# Refining a nanobody against an ArsR family regulator

The target was an ArsR family transcriptional regulator, and the binder was a nanobody (VHH).

Target sequence: MESDRTLSALGNDYNPDILRAADEPHSAQEFSEMLDIPIATCYRRIEELTSAGLLELHDRVLSDEHRRTNVYRREVDEILIRFDGQECNIQITERPEVKNKLDDVWRQIARD

Starting nanobody: EVQLVESGGGLVQAGGSLRLSCVASGITISDDQMAWYRQPPGNERDWVATIVDDETFYADSVKGRFTVSRDNAKNTLYLQMNSLEPEDTATYYCWDLLHKIWGQGTLVTVSS

In silico complex, binder last:
Amino acid sequence: MESDRTLSALGNDYNPDILRAADEPHSAQEFSEMLDIPIATCYRRIEELTSAGLLELHDRVLSDEHRRTNVYRREVDEILIRFDGQECNIQITERPEVKNKLDDVWRQIARD
Amino acid sequence: EVQLVESGGGLVQAGGSLRLSCVASGITISDDQMAWYRQPPGNERDWVATIVDDETFYADSVKGRFTVSRDNAKNTLYLQMNSLEPEDTATYYCWDLLHKIWGQGTLVTVSS
């Protein structure tokens, strides 16, 4: 069931592009503008990717228009797809919250 | 206990109407990005509609016939379904993106 959702999500148009663009957090409107995708389609893809565990709601930020808006970020670094006969297994490696863990360690020491 | 509970499904003739409810408990959904999905018999779960703040977005197949709304006082998400067609036969699920939880589903059967 989860394998099927992940494969389906990866196979849909725009989803790989959204995942690549979501290296940094973006709103649905930003994805729409950056990738030239209709806004309703962006919400559909965001829902699909989020329900599949590939995208996450990162934050709610104040937009340039002073409205609260959701921003979404890719949750995964690596997706391993293994075929074993007629079966398909998917392993997901999640992104660390901080890309440079050594920098975080030094920041912790500096604060003390 | 945190859960989403859908209700309001049933058997209806083509052209008819139904209103689905998704009642949340253990969480407050008033500002959450939420969606309705449906799973036709023997098929994958398909996106139907998303509500985020006061904006709503719909799949092309339901646009103009379905309306999503939210009653914050009742902590409830609704899906009003009009002009139902046999193709709308499915189990309908609500989804809360922030909390990453699904409801149990409610079956809608549209007979011709």

Residues are numbered sequentially along each chain, without an antibody numbering scheme. All structures and binding outcomes here were computed, and none was measured.

The starting nanobody lay across a target helix bearing Tyr43, Glu47, Thr50 and Ser51. Its Gln33, Thr50 and Trp95 all hydrogen-bonded to the target's Glu47. On one side, CDR2 covered the target's Ile39, Ala40 and Tyr43; on the other, CDR3 reached the target's strand residues Leu57 and Tyr72. Salt bridges lined the rim. This design was the first lead, and each candidate was made from the current lead and compared with it.

## Candidate 1

The nanobody's substitutions were alanine 35 to isoleucine, glutamate 55 to glutamine, tryptophan 95 to asparagine and leucine 97 to lysine. On the target, Ala35 had touched Glu47, Glu55 had grazed Arg67, Trp95 had bonded to Glu47 while covering Thr50 and Ser51, and Leu97 had rested against Thr50, Leu57 and Tyr72.

The result was a large predicted loss, with no reliable binding pose. Removing a broad ring and putting a charge into a largely nonpolar patch may both have contributed.

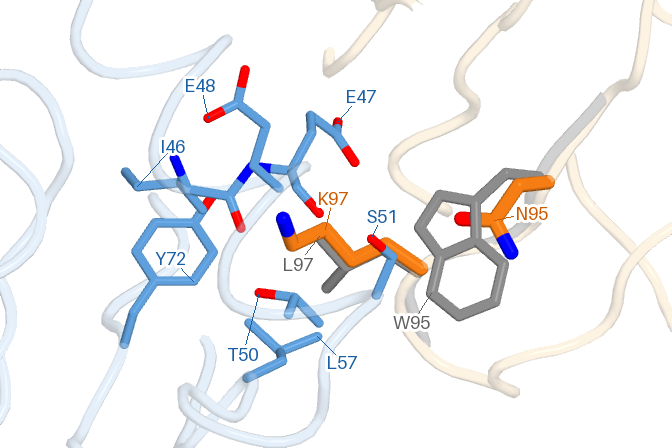
Leucine 97 to lysine and tryptophan 95 to asparagine, overlaid on the earlier pose near target Glu47, Thr50 and Leu57, with old side chains gray, new ones orange and target residues blue. Dashes in these pictures mark polar contacts in a single prediction; the text follows the consensus of the predictions, so the two can differ.

## Candidate 2

In CDR2, the substitutions were valine 52 to aspartate and tyrosine 58 to leucine. Val52 had leaned against the target's Tyr43, while Tyr58 had no consistent contact.

This candidate underperformed badly in silico and could not be placed with confidence. A carboxylate is costly to bury against an aromatic ring, which made Asp52 the likelier cause.

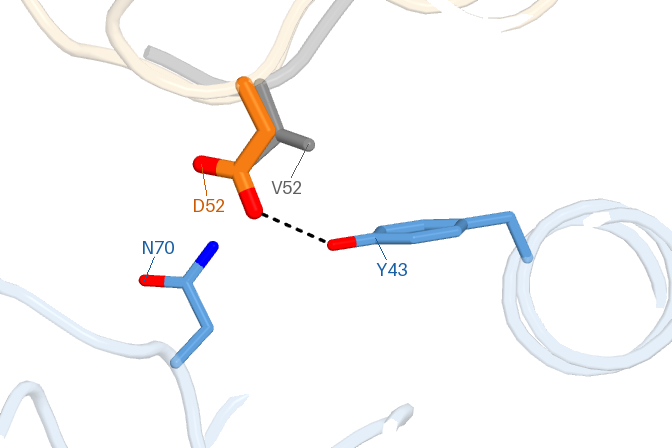
Valine 52 to aspartate beside target Tyr43 and Asn70.

## Candidate 3

This candidate combined aspartate 31 to asparagine, alanine 35 to phenylalanine, leucine 97 to methionine and leucine 98 to isoleucine. Asp31 had formed a salt bridge with the target's Arg68 and a backbone hydrogen bond with its Arg60. Ala35 had met target Glu47, and both leucines had touched target Leu57.

The set was predicted to be severely damaging, and no dependable complex emerged. The leucine replacements were chemically mild, so the lost charge or the bulky Phe35 may have mattered more.

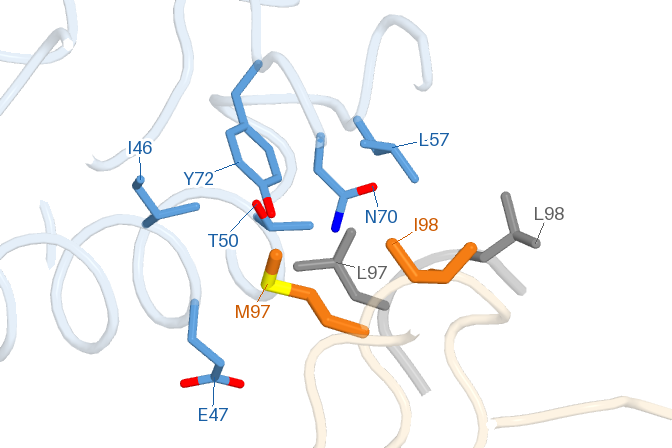
Leucine 97 to methionine and leucine 98 to isoleucine near target Thr50, Leu57 and Tyr72.

## Candidate 4

The nanobody received phenylalanine 57 to leucine and leucine 98 to threonine. Phe57 had spanned the target's Ile39, Ala40 and Tyr43, and Leu98 had lain against the target's Leu57.

A large predicted loss followed, leaving the pose uncertain. Both substitutions shrank nonpolar side chains, plausibly weakening both ends of the interface.

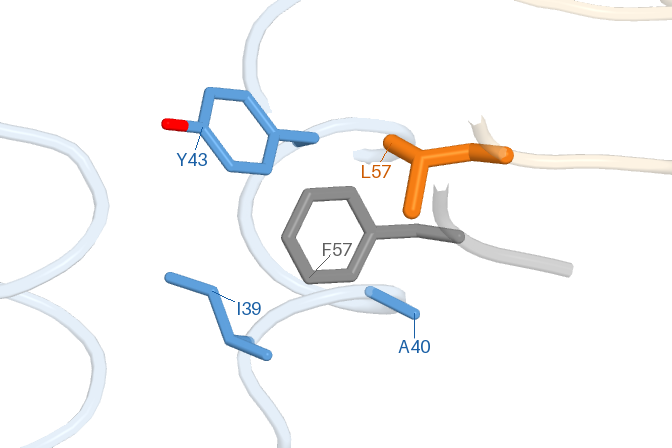
Phenylalanine 57 to leucine over target Ile39, Ala40 and Tyr43.

## Candidate 5

The substitutions were valine 52 to proline and leucine 97 to tyrosine. Val52 had contacted the target's Tyr43, and Leu97 had nestled among its Thr50, Leu57 and Tyr72.

The pair fell far behind the current lead in silico, with no credible docking. Proline could have distorted CDR2, or tyrosine could have overfilled the space that leucine occupied.

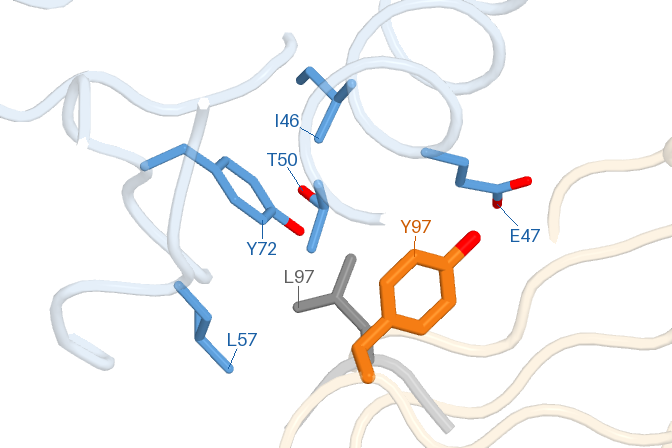
Leucine 97 to tyrosine among target Thr50, Leu57 and Tyr72.

## Candidate 6

Here the nanobody carried aspartate 31 to leucine and threonine 50 to serine. Asp31 had engaged the target's Arg60 and Arg68, and Thr50 had hydrogen-bonded to its Glu47.

Predicted binding dropped sharply, and the pose became unreliable. Leucine cannot form a salt bridge; serine keeps a hydroxyl but lacks the methyl group that may have helped position it. Either could have contributed.

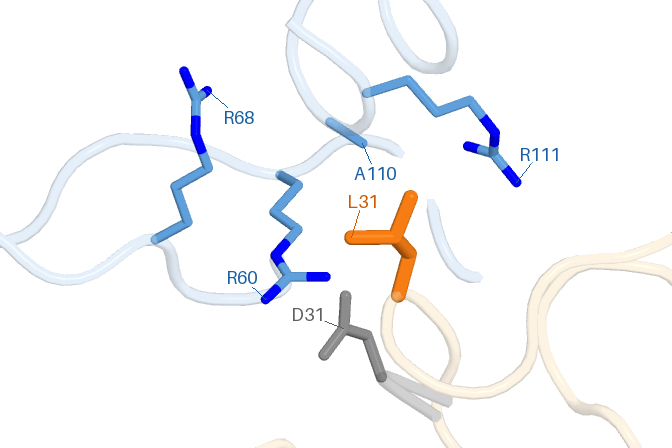
Aspartate 31 to leucine near target Arg60 and Arg68.

## Candidate 7

This candidate paired aspartate 31 to tyrosine with phenylalanine 57 to isoleucine. The aspartate had bound target Arg60 and Arg68, and the ring had covered target Ile39, Ala40 and Tyr43.

The outcome was a clear predicted loss. Tyr31 kept the backbone bond to target Arg60 but lacked the salt bridge, and Ile57 reached target Ala40 and Tyr43 but not Ile39. The nanobody's Gln33 also left target Tyr43, while its Tyr37 gained a hydrogen bond to target Glu47. That bond apparently did not offset the missing contacts.

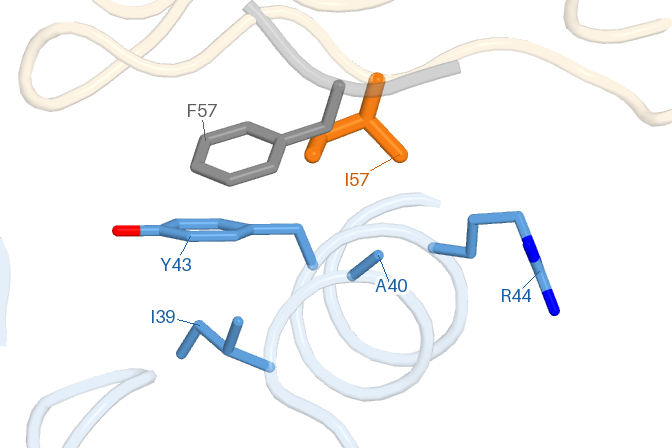
Phenylalanine 57 to isoleucine beside target Ile39, Ala40 and Tyr43.

## Candidate 8

Both substitutions lay in CDR2: aspartate 53 to serine and phenylalanine 57 to leucine. Asp53 had formed a salt bridge with the target's Arg60, and Phe57 had covered the patch around its Ala40.

They were predicted to be very damaging, and no trustworthy pose was found. Leu57 had now appeared in two poor nanobodies, suggesting that a ring mattered there, although losing the charge could also explain this result.

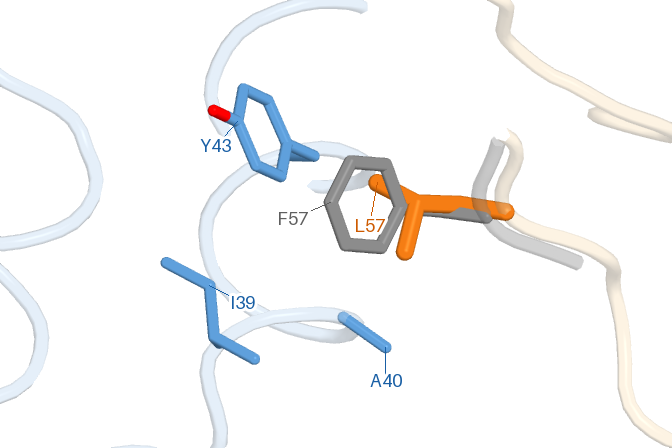
Phenylalanine 57 to leucine facing target Ile39, Ala40 and Tyr43.

## Candidate 9

The nanobody received glycine 26 to aspartate, aspartate 32 to leucine, phenylalanine 57 to tyrosine and lysine 100 to arginine. Gly26 and Asp32 had made no consistent contact. Phe57 had covered target Ile39, Ala40 and Tyr43, and Lys100 had paired with target Glu75.

This candidate outperformed the starting design in silico and became the current lead, carrying all four substitutions forward. Tyr57 preserved the ring's contacts. Arg100 kept the salt bridge and added a hydrogen bond to the backbone of target Leu55, while Asp26 and Leu32 formed no lasting contacts. Retaining the existing chemistry while adding a bond may have helped, but no single substitution could be credited.

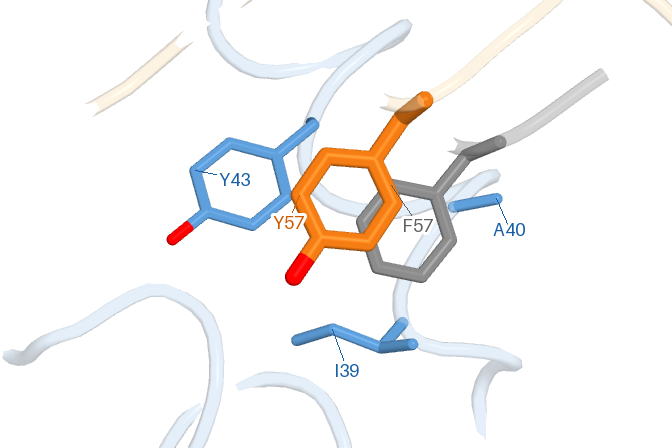
Phenylalanine 57 to tyrosine over target Ile39, Ala40 and Tyr43.

## Candidate 10

The substitutions were alanine 35 to leucine, threonine 50 to valine, aspartate 53 to leucine and leucine 98 to tyrosine. In the current lead, Ala35 had only brushed target Glu47, while Thr50 had pressed against and hydrogen-bonded to it. Asp53 had paired with target Arg60, and Leu98 had touched target Leu57.

The predicted loss was large, and the complex was poorly defined. Val50 and Leu53 removed polar partners from charged target residues, a plausible cost alongside the added bulk elsewhere.

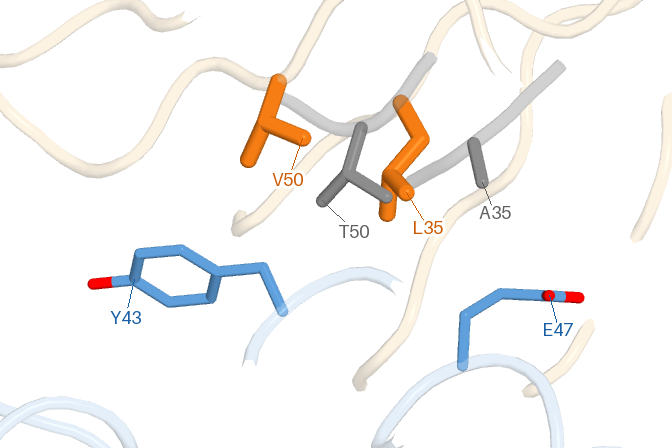
Threonine 50 to valine and alanine 35 to leucine near target Tyr43 and Glu47.

## Candidate 11

In CDR1, the changes were threonine 28 to leucine and glutamine 33 to methionine. Thr28 had no regular partner. Gln33 had lain against the target's Tyr43 and Tyr72 and hydrogen-bonded to its Glu47, Asn70 and Tyr72.

The candidate underperformed by a wide margin in silico and had no convincing pose. Methionine is similar to glutamine in size but lacks its amide, so loss of that hydrogen-bond network was the likeliest explanation.

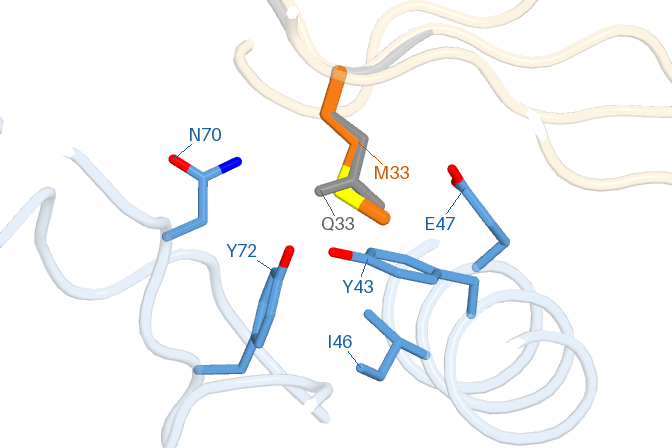
Glutamine 33 to methionine, overlaid on the earlier pose among target Tyr43, Glu47, Asn70 and Tyr72.

## Candidate 12

This nanobody carried threonine 50 to tyrosine and histidine 99 to aspartate. Thr50 had bonded to the target's Glu47, while His99 had no consistent contact.

The pair was predicted to be damaging, and the nanobody adopted a different pose. Tyr50 lay against target Tyr43, and Asp99 formed a salt bridge with target Arg60. The large ring may not have fitted the original arrangement, and the new contacts apparently did not compensate.

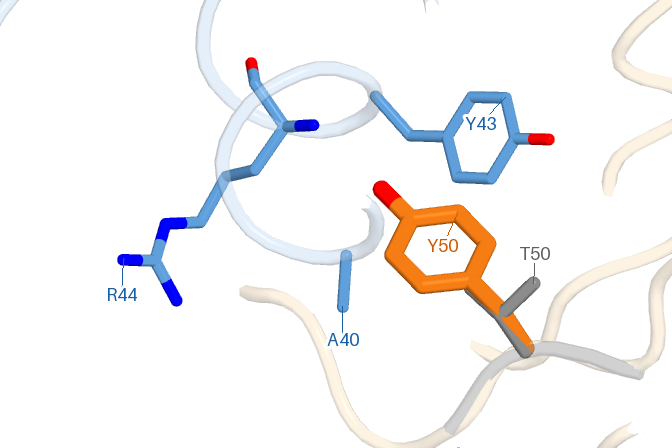
Threonine 50 to tyrosine near target Ala40, Tyr43 and Arg44, with the earlier nanobody overlaid on the new pose.

## Candidate 13

The substitutions were alanine 35 to valine and arginine 100 to lysine. Ala35 had scarcely reached target Glu47, and Arg100 had bound target Glu75 and the backbone of target Leu55.

A predicted gain made this candidate the current lead, with both substitutions retained. Val35 sat against target Glu47, while Lys100 kept the salt bridge without the backbone bond. The nanobody's Trp47 switched from resting against Glu47 to hydrogen-bonding with it, and its Trp95 did the reverse. Its Gln33 no longer lay against target Tyr72 but still bonded to it.

Valine may have filled a small gap for which the larger side chains tried earlier were too bulky, although none was tested alone. The extra bond from Arg100 was evidently dispensable.

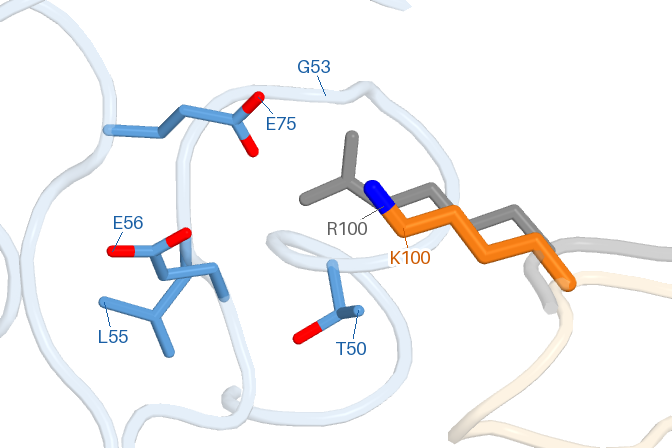
Arginine 100 to lysine near target Leu55 and Glu75.

## Candidate 14

The nanobody received aspartate 26 to threonine, valine 52 to isoleucine, tyrosine 57 to threonine and leucine 98 to phenylalanine. Asp26 had no steady partner. On the target, Val52 had touched Tyr43, Tyr57 had covered Ile39, Ala40 and Tyr43, and Leu98 had met Leu57 and Trp106.

These changes produced a large predicted loss and an unresolved pose. Threonine probably covered too little of the ring's patch, and Ile52 or Phe98 may have crowded their sites.

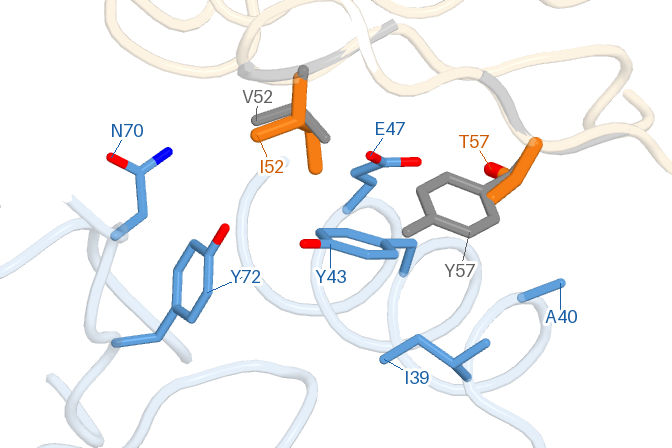
Tyrosine 57 to threonine and valine 52 to isoleucine, overlaid on the earlier pose near target Ile39, Ala40 and Tyr43.

## Candidate 15

This candidate combined leucine 32 to phenylalanine, aspartate 53 to arginine, tyrosine 57 to proline and leucine 97 to phenylalanine. On the target, Leu32 had grazed Trp106, Asp53 had paired with Arg60, Tyr57 had covered the Ala40 patch, and Leu97 had touched Glu47, Thr50 and Leu57.

It fared far worse than the current lead in silico, with no dependable placement. Likely liabilities included a positive charge facing target Arg60 and the loss of the nanobody's ring at position 57.

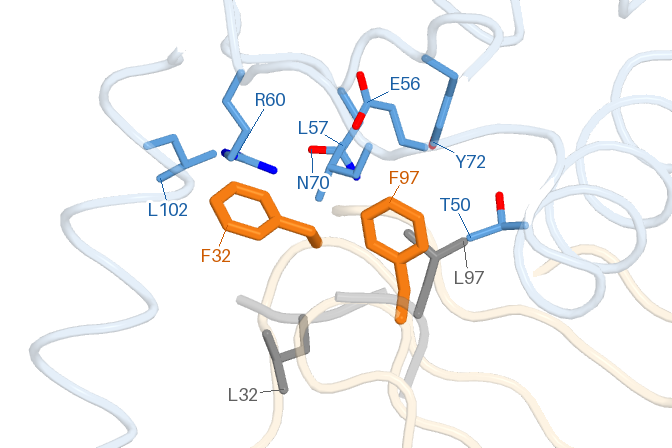
Leucine 97 to phenylalanine and leucine 32 to phenylalanine, overlaid on the earlier pose near target Thr50, Leu57 and Tyr72.

## Candidate 16

The substitutions were aspartate 26 to valine and glutamate 55 to tryptophan. Asp26 had made no consistent contact, whereas Glu55 had by now formed a salt bridge with the target's Arg67.

They were predicted to be highly damaging, leaving no reliable complex. Losing the salt bridge was the more direct explanation, although an indirect role for Asp26 remained possible.

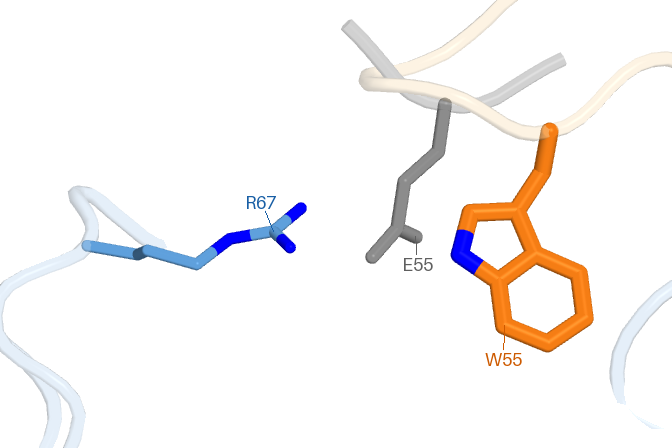
Glutamate 55 to tryptophan beside target Arg67.

## Candidate 17

The nanobody carried aspartate 26 to phenylalanine, threonine 50 to arginine, tyrosine 57 to leucine and leucine 97 to phenylalanine. Asp26 had no regular partner. On the target, Thr50 had bonded to Glu47, Tyr57 had covered the Ala40 patch, and Leu97 had touched Glu47, Thr50 and Leu57.

Another large predicted loss resulted, without a credible pose. Arginine could in principle pair with target Glu47 but may have been too long for this crowded spot. The nanobody's Leu57 and Phe97 had also both appeared in earlier losses.

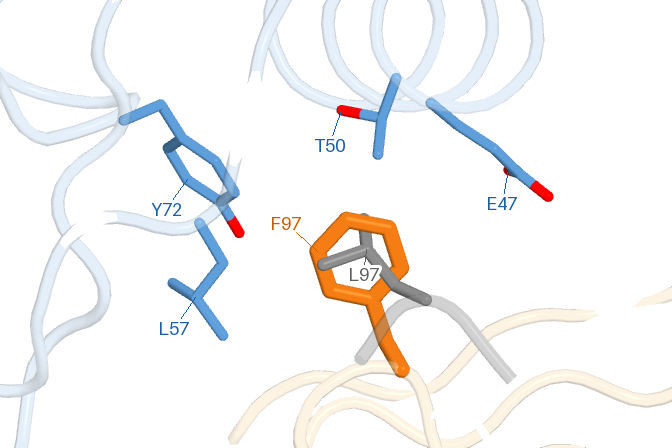
Leucine 97 to phenylalanine among target Glu47, Thr50, Leu57 and Tyr72.

## Candidate 18

The substitutions were leucine 32 to aspartate, valine 52 to aspartate, aspartate 53 to asparagine and tyrosine 57 to phenylalanine. On the target, Leu32 had brushed Trp106, Val52 had touched Tyr43, Asp53 had paired with Arg60, and Tyr57 had covered Ile39, Ala40 and Tyr43.

The candidate underperformed greatly in silico and could not be positioned reliably. Asp32 and Phe57 had been compatible with the starting pose, so suspicion fell mainly on the charge introduced at 52 and the one removed at 53.

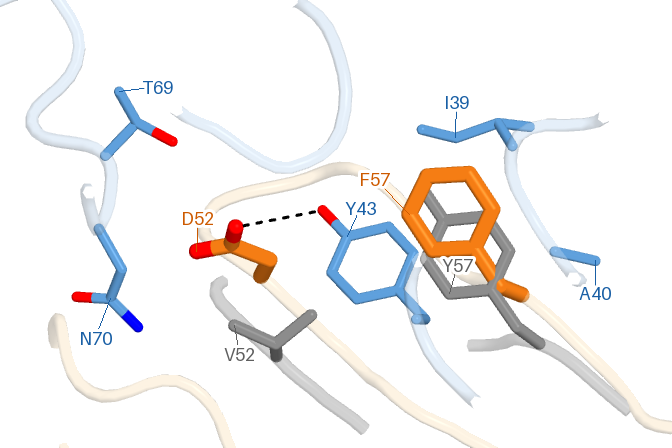
Tyrosine 57 to phenylalanine and valine 52 to aspartate near target Ile39, Ala40 and Tyr43.

## The resulting design

Candidate 13 was the best overall, with a confidently modelled interface and a large predicted gain over the start. Its net substitutions were glycine 26 to aspartate, aspartate 32 to leucine, alanine 35 to valine and phenylalanine 57 to tyrosine.

Final nanobody: EVQLVESGGGLVQAGGSLRLSCVASDITISDLQMVWYRQPPGNERDWVATIVDDETYYADSVKGRFTVSRDNAKNTLYLQMNSLEPEDTATYYCWDLLHKIWGQGTLVTVSS

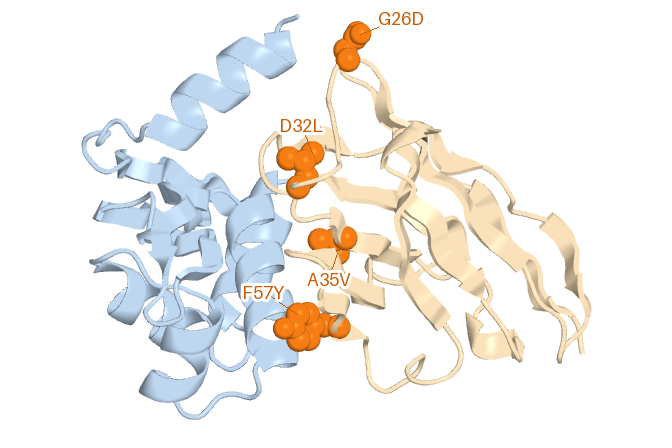
The final complex, with the target pale blue, the nanobody pale orange and side chains that differ from the start as orange spheres.

## What the predictions favored

The predictions favored a snug, partly polar surround for the target's Glu47. The nanobody supplied hydrogen bonds from Gln33, Trp47 and Thr50, and close packing from Val35 and Trp95. The amide of Gln33 also engaged target Asn70 and Tyr72.

On either side, nonpolar contact was favored. The target's Ile39, Ala40 and Tyr43 suited an aromatic ring at nanobody position 57, with a compact Val52 alongside. The surface around target Leu57 suited the nanobody's Leu97 and Leu98. At the rim, complementary charges paired nanobody Asp53, Glu55 and Lys100 with target Arg60, Arg67 and Glu75, respectively.

Because substitutions always came in groups, the cautions remain inferences. The predictions argued against removing the nanobody's ring at 57, stripping the amide at 33, burying charges at 52 or 97, placing bulky residues at 35, 50, 97 or 98, and giving up the acidic residues that faced the target's arginines.